Designing a nanobody against an Actinomycetes OB domain-containing protein

The target is an OB domain-containing protein from Actinomycetes.

Target sequence: MTDDDATTPLPLVRVREVLDGDVPDGTHVVAHGTLEDVTVKTNQQTGQWAMGRLVDGNDSIDFWMFPRAFARTGRSCVETAGPIAATACVSGPPERTALIINSIERIEPHP

Starting nanobody, numbered sequentially along the chain: EVQLVESGGGLVQPGGSLRLSCAASGGTFSDGIMGWFRQAPGKEREFVAAIDVRDGDPAYADSVKGRFTISADNSKNTAYLQMNSLKPEDTAVYYCAKIYGMSSPDWGQGTLVTVSS

Here is the predicted structure of the unmutated complex.
Amino acid sequence: MTDDDATTPLPLVRVREVLDGDVPDGTHVVAHGTLEDVTVKTNQQTGQWAMGRLVDGNDSIDFWMFPRAFARTGRSCVETAGPIAATACVSGPPERTALIINSIERIEPHP
Amino acid sequence: EVQLVESGGGLVQPGGSLRLSCAASGGTFSDGIMGWFRQAPGKEREFVAAIDVRDGDPAYADSVKGRFTISADNSKNTAYLQMNSLKPEDTAVYYCAKIYGMSSPDWGQGTLVTVSS
């Protein structure tokens, strides 16, 4: 049974690779990790949005999740601890890099 | 390196409107975050609004309460801040920013907005 996703999948990258400058600014990626230090903001005009850090092992990187991305993901997915896969765009030079998250999915096992 | 040039500030009466513009050059506009911050005398610079330039998705500080609208025009490499229902507490120097991780954006020179009778 063949999945056809092999022709279009975004590259899976490690946060360390992004921090080291191995993933160019503007690249669309998937990154795995856990969300930490998450701040959720609410604006009456646009709804909820969030900032925080994506942690991958001993590495972490700032993220932004704008309102439409937040809506695609769902509040409980953003606010519940546990492993996630983020579809994101790398933004900025290595020393100031962030991920602009387009969506997240919870991954990894239930006990 | 991105250069940012703001325009559109000025003096306006309470209840009035202004539109700020921020033209970006010398870098990549279309795949990042543009934003606006402001700094009133004696206060810290504070976040006002940001936009994911790729799809126009905006985020706002709660303090603007739906009175301001950020937008971007990728064909002109320009971000805008439409400010409506202005109040004296909106008086500040407004800075355009190209925003990344960490806390150090690239800044424009600032444009003064004064809301006074």

All structures and binding outcomes here are computed predictions, not measurements.

The first mutant is D106→R, in the binder's CDR3, where the aspartate forms a salt bridge with target R96. According to the structural model, the substitution decreases binding. Two positive charges now sit close together, and exchanging attraction for repulsion probably explains the loss. The starting design remains the template on which mutants are built.

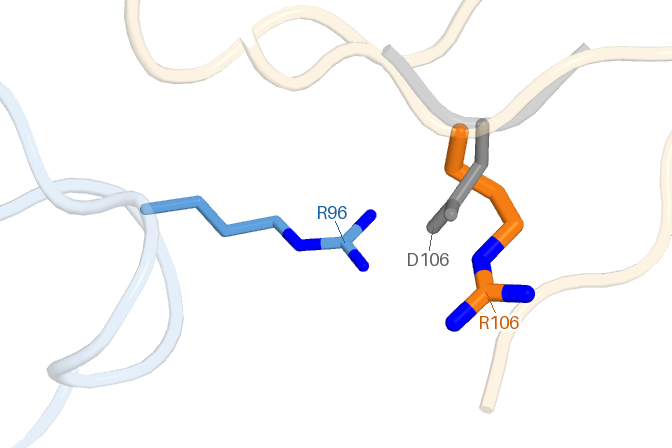
D106→R beside target R96, with the old side chain gray, the new one orange and the target blue. In every panel, a dashed line is a polar contact in that particular model; the text goes by what most predictions agree on, which may be fewer bonds.

I51→V + I99→A shortens two isoleucines: I51 in CDR2 grazes target F66, and I99 in CDR3 rests against target W64. The predicted interaction suffers greatly, and the pair is dropped. The model cannot place this mutant reliably. Lost hydrophobic cover over W64 is a plausible cause, though neither substitution is tested alone.

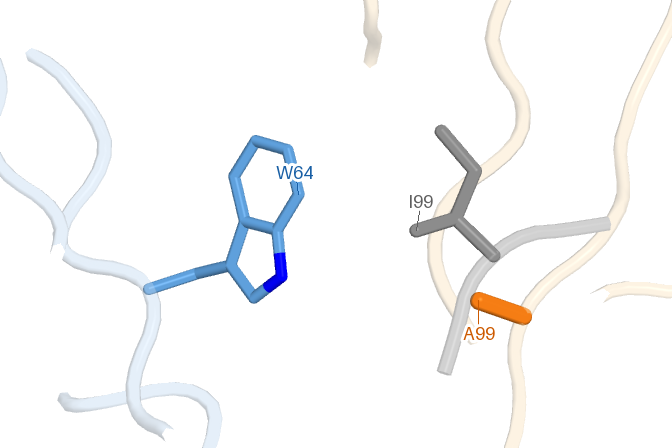
I99→A near target W64, overlaid on the template's pose.

D57→N alters a CDR2 aspartate that lies against target F66 and R68, bonding to both the charged side chain and the backbone of R68. Set against the template, its predicted binding is far inferior, so D57 stays. No dependable binding mode emerges. Asparagine is nearly the same size, which suggests that the carboxylate, with its charge and its ability to accept hydrogen bonds, is what matters.

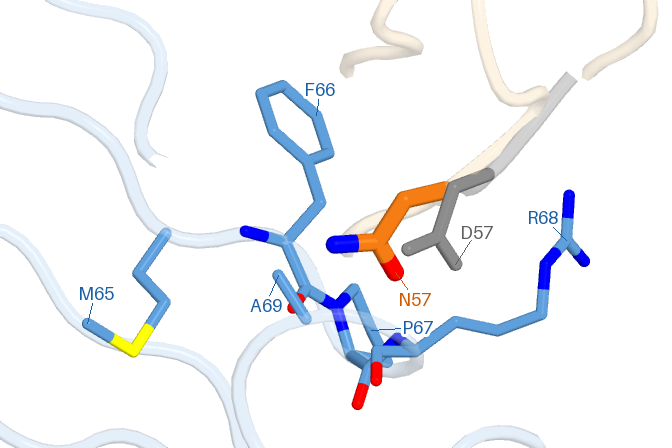
D57→N overlaid on the template's pose, with target M65 through A69.

In D52→S + M102→R, the CDR2 aspartate touches target F66 and I100, while the CDR3 methionine makes a backbone hydrogen bond to target D62. The computed result is a large improvement, and this becomes the template. S52 keeps the F66 contact. R102 retains the backbone bond and adds a salt bridge to D62, despite lying against the like-charged target R53. Binder D55 also gains a hydrogen bond to target N102. Both the new charge pair and the removal of an acid from a hydrophobic patch may contribute.

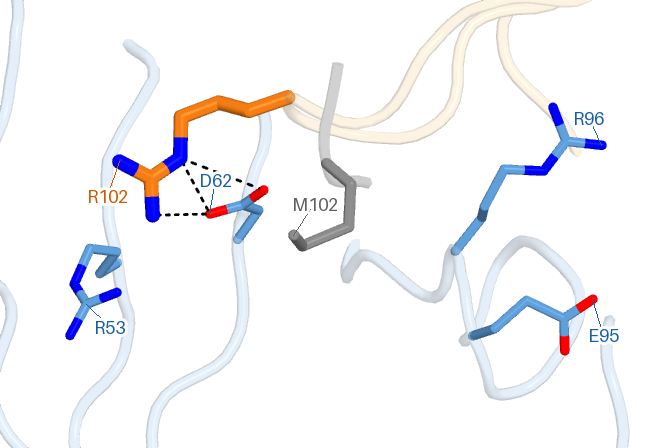
M102→R with target R53, D62, E95 and R96.

G32→W replaces a CDR1 glycine that only brushes target S91 and I100. The model predicts decreased binding, and the glycine is kept. Tryptophan finds no lasting contact with the target, so it may disturb the loop's shape while offering nothing in return.

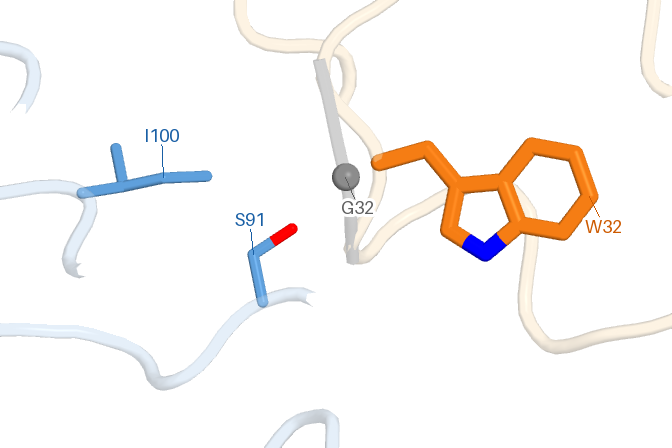
G32→W near target S91 and I100.

S104→Y changes a CDR3 serine whose backbone hydrogen-bonds to target R96. The modelled interaction is essentially unaffected, and the template stands. Tyrosine keeps that bond and leans on R96, while binder R102 trades its salt bridge with target D62 and its contact with R53 for a bond to the backbone of target D37. Gains and losses may cancel.

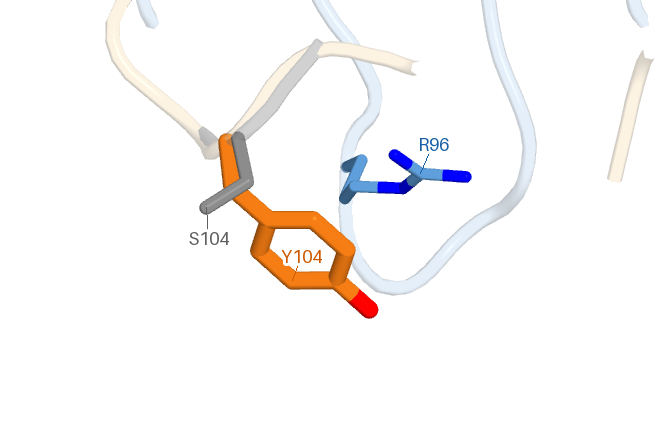
S104→Y beside target R96.

S52→R + A59→R + S103→F enlarges three small residues. In CDR2, S52 touches target F66 and A59 meets target W49, F66 and P67; in CDR3, S103 contacts target R96. Predicted binding proves far inferior to the template's, and none is retained. The mutant has no trustworthy placement. Long, charged arginines probably crowd the aromatic patch, although the phenylalanine could share the blame.

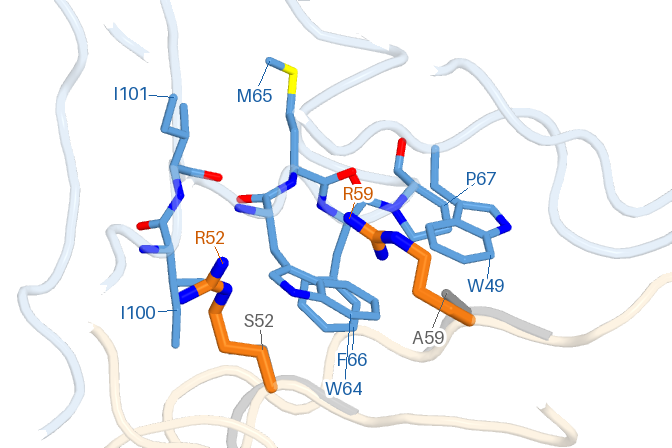
A59→R and S52→R overlaid on the template's pose, near target residues including W49, W64, F66 and I100.

G32→N + Y100→S changes the glycine near target S91 and I100, along with the CDR3 tyrosine that covers target G92, P93 and R96. The prediction is a large regression, and both are discarded. N32 makes no stable contact, and of the tyrosine's three partners S100 reaches only R96. Binder G101 gains a backbone bond to R96, while S103 loses touch with it. Uncovering G92 and P93 is a likely cost, but N32 may also hurt.

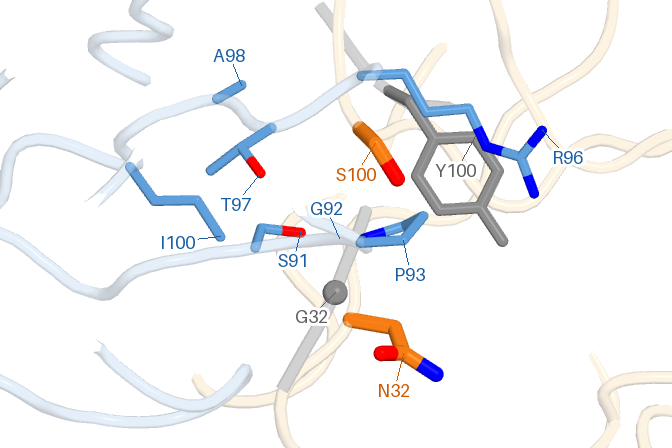
Y100→S and G32→N with target residues including S91, G92, P93 and R96.

Y100→L changes only that tyrosine on the target's G92, P93 and R96 loop. According to the model, binding decreases sharply, so Y100 stays. The complex can no longer be predicted with confidence. Hydrophobicity alone seems insufficient here: a flat ring may suit the glycine and proline surface better than a branched chain does.

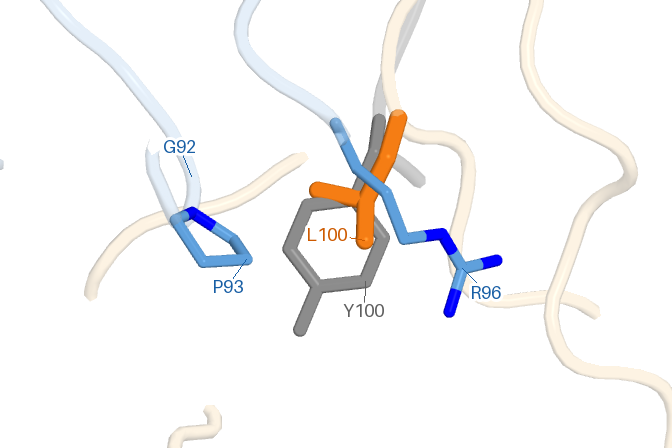
Y100→L with target G92, P93 and R96.

D31→H + D55→Y replaces two aspartates. D31 in CDR1 touches target G26, and D55 in CDR2 hydrogen-bonds to target N102 and, through its backbone, to R68. The predicted interaction is about the same, and the pair is not adopted. H31 bonds to target D25 and the G26 backbone, while Y55 spreads over target H28, C89, I100 and N102. Other hydrogen bonds appear too, but Y55 lacks the bond to N102 and binder R102 loses its salt bridge to target D62, which may offset the gains.

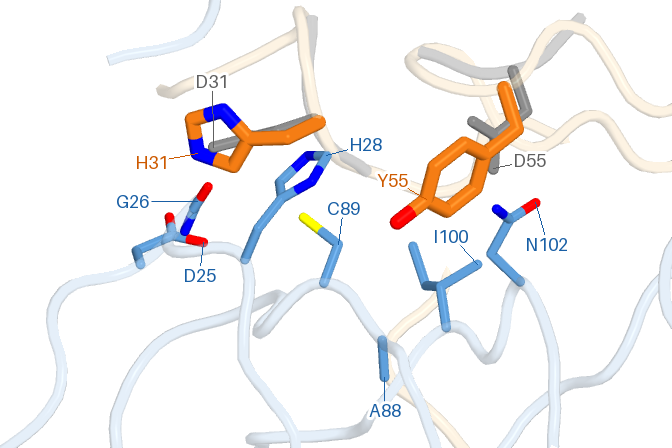
D31→H and D55→Y with target residues including D25, G26, H28, C89 and N102.

D31→H is next made alone, again replacing the aspartate against target G26. Its predicted binding is superior, and it becomes the template. Histidine lies against target D25 and G26 and hydrogen-bonds to D25. In the starting design D31 sits close to that acid, so a hydrogen bond probably replaces a repulsion. The comparison also implies that D55→Y cancels this benefit in the preceding mutant.

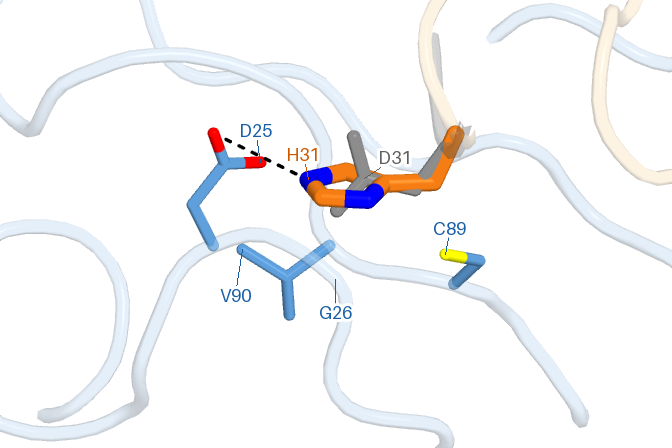
D31→H with target D25, G26, C89 and V90.

H31→T + Y100→Q swaps the histidine on target D25 and G26 and the tyrosine on target G92, P93 and R96. The computed outcome is a regression, leaving the template unchanged. T31 still bonds to D25 and adds a backbone bond to target S91. Q100 touches P93 and bonds to R96 but leaves G92 uncovered. The polar contacts apparently fail to make up for one or both lost rings.

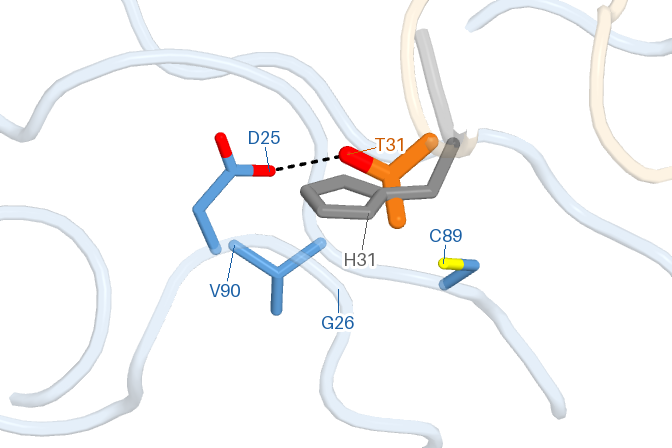
H31→T with target D25, G26, C89 and V90.

D55→R + G101→T + P105→A alters the aspartate bonded to target R68 and N102, plus two CDR3 residues: G101 grazes target D62, W64 and A98, and P105 grazes target R96. The model predicts increased binding, and all three enter the template. T101 settles against target D62 and R96, A105 makes a backbone hydrogen bond to R96, and binder Y100 gains one to target W64. R55 keeps the backbone bond to R68 and touches N102, but approaches the like-charged target R72. A better-seated CDR3 may account for the gain, though no substitution is isolated.

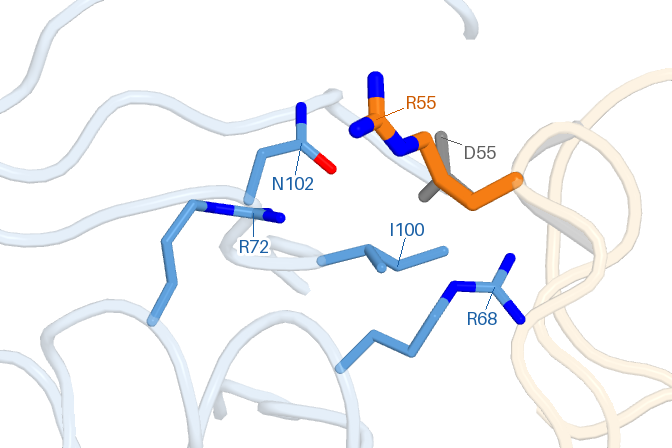
D55→R with target R68, R72, I100 and N102.

G32→Q + D57→T + D106→W changes the glycine near target S91 and I100, the aspartate bonded to the backbone of target R68 and A69, and the aspartate paired with target R96. The predicted interaction suffers severely, and the mutant is set aside. Its position on the target is uncertain. Each site has already responded poorly to a single substitution, so any of the three could be responsible.

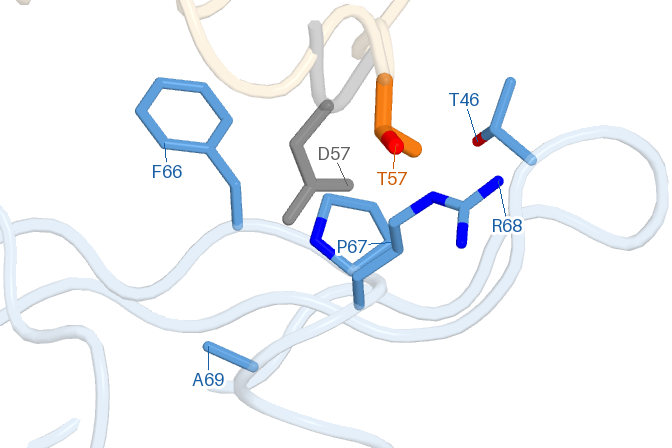
D57→T overlaid on the template's pose, with target T46 and F66 through A69.

G56→L replaces a CDR2 glycine whose backbone hydrogen-bonds to target R68. Its modelled binding is indistinguishable from the template's, and it is not carried forward. Leucine only skims R68 and the bond is gone, suggesting that this contact contributes little.

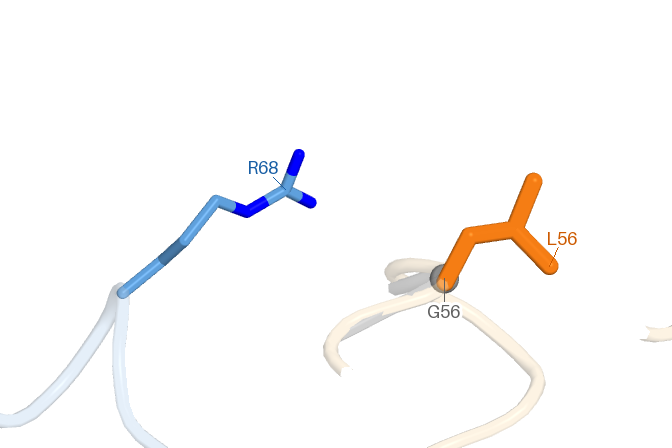
G56→L beside target R68.

G32→E + Y100→F changes the glycine near target S91 and I100 and removes the hydroxyl from the tyrosine on target G92, P93 and R96. The prediction is a regression, and the template is kept. F100 preserves the tyrosine's contacts, while E32 hardly reaches S91. Binder R54 loses its bond to the target G26 backbone, although H31 and D57 each gain an interaction. The contacts do not settle the cause, but the earlier results at position 32 make the glutamate a reasonable suspect.

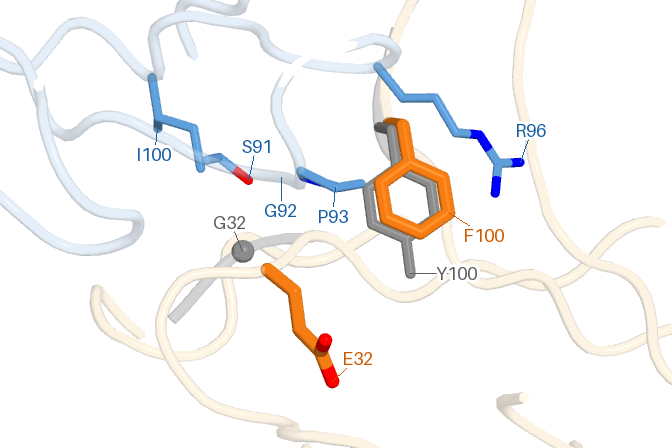
Y100→F and G32→E with target S91, G92, P93, R96 and I100.

The best design carries D31→H + D52→S + D55→R + G101→T + M102→R + P105→A. It is predicted to bind far better than the starting nanobody, with a confidently modelled interface.

Final sequence: EVQLVESGGGLVQPGGSLRLSCAASGGTFSHGIMGWFRQAPGKEREFVAAISVRRGDPAYADSVKGRFTISADNSKNTAYLQMNSLKPEDTAVYYCAKIYTRSSADWGQGTLVTVSS

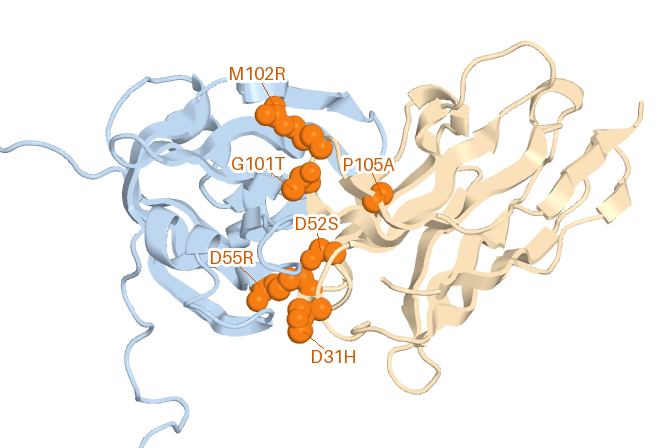
The final complex, with the target pale blue, the binder pale orange and the changed side chains as orange spheres.

The predictions favor a binder that covers the target's W49, W64, F66 and I100 patch with hydrophobic I33, F47 and I99 and small residues at 50, 52 and 59. Around that patch, they favor aspartate at binder position 57 for target R68 and A69, aspartate at 106 for target R96, and histidine at 31 for target D25. Binder position 100 does best with tyrosine across target G92, P93 and R96. Arginine at 102, facing target D37 and D62, and the combination of R55, T101 and A105 are favored too, though only as parts of multiple substitutions.

The models argue against neutralizing binder D57, reversing the charge of D106, removing the ring of Y100 or adding a side chain at G32. Shrinking I99 and putting bulky charges at 52 or 59 also look risky, on evidence from combined mutants. Extra bulk at 56 or 104 is tolerated but brings no predicted benefit.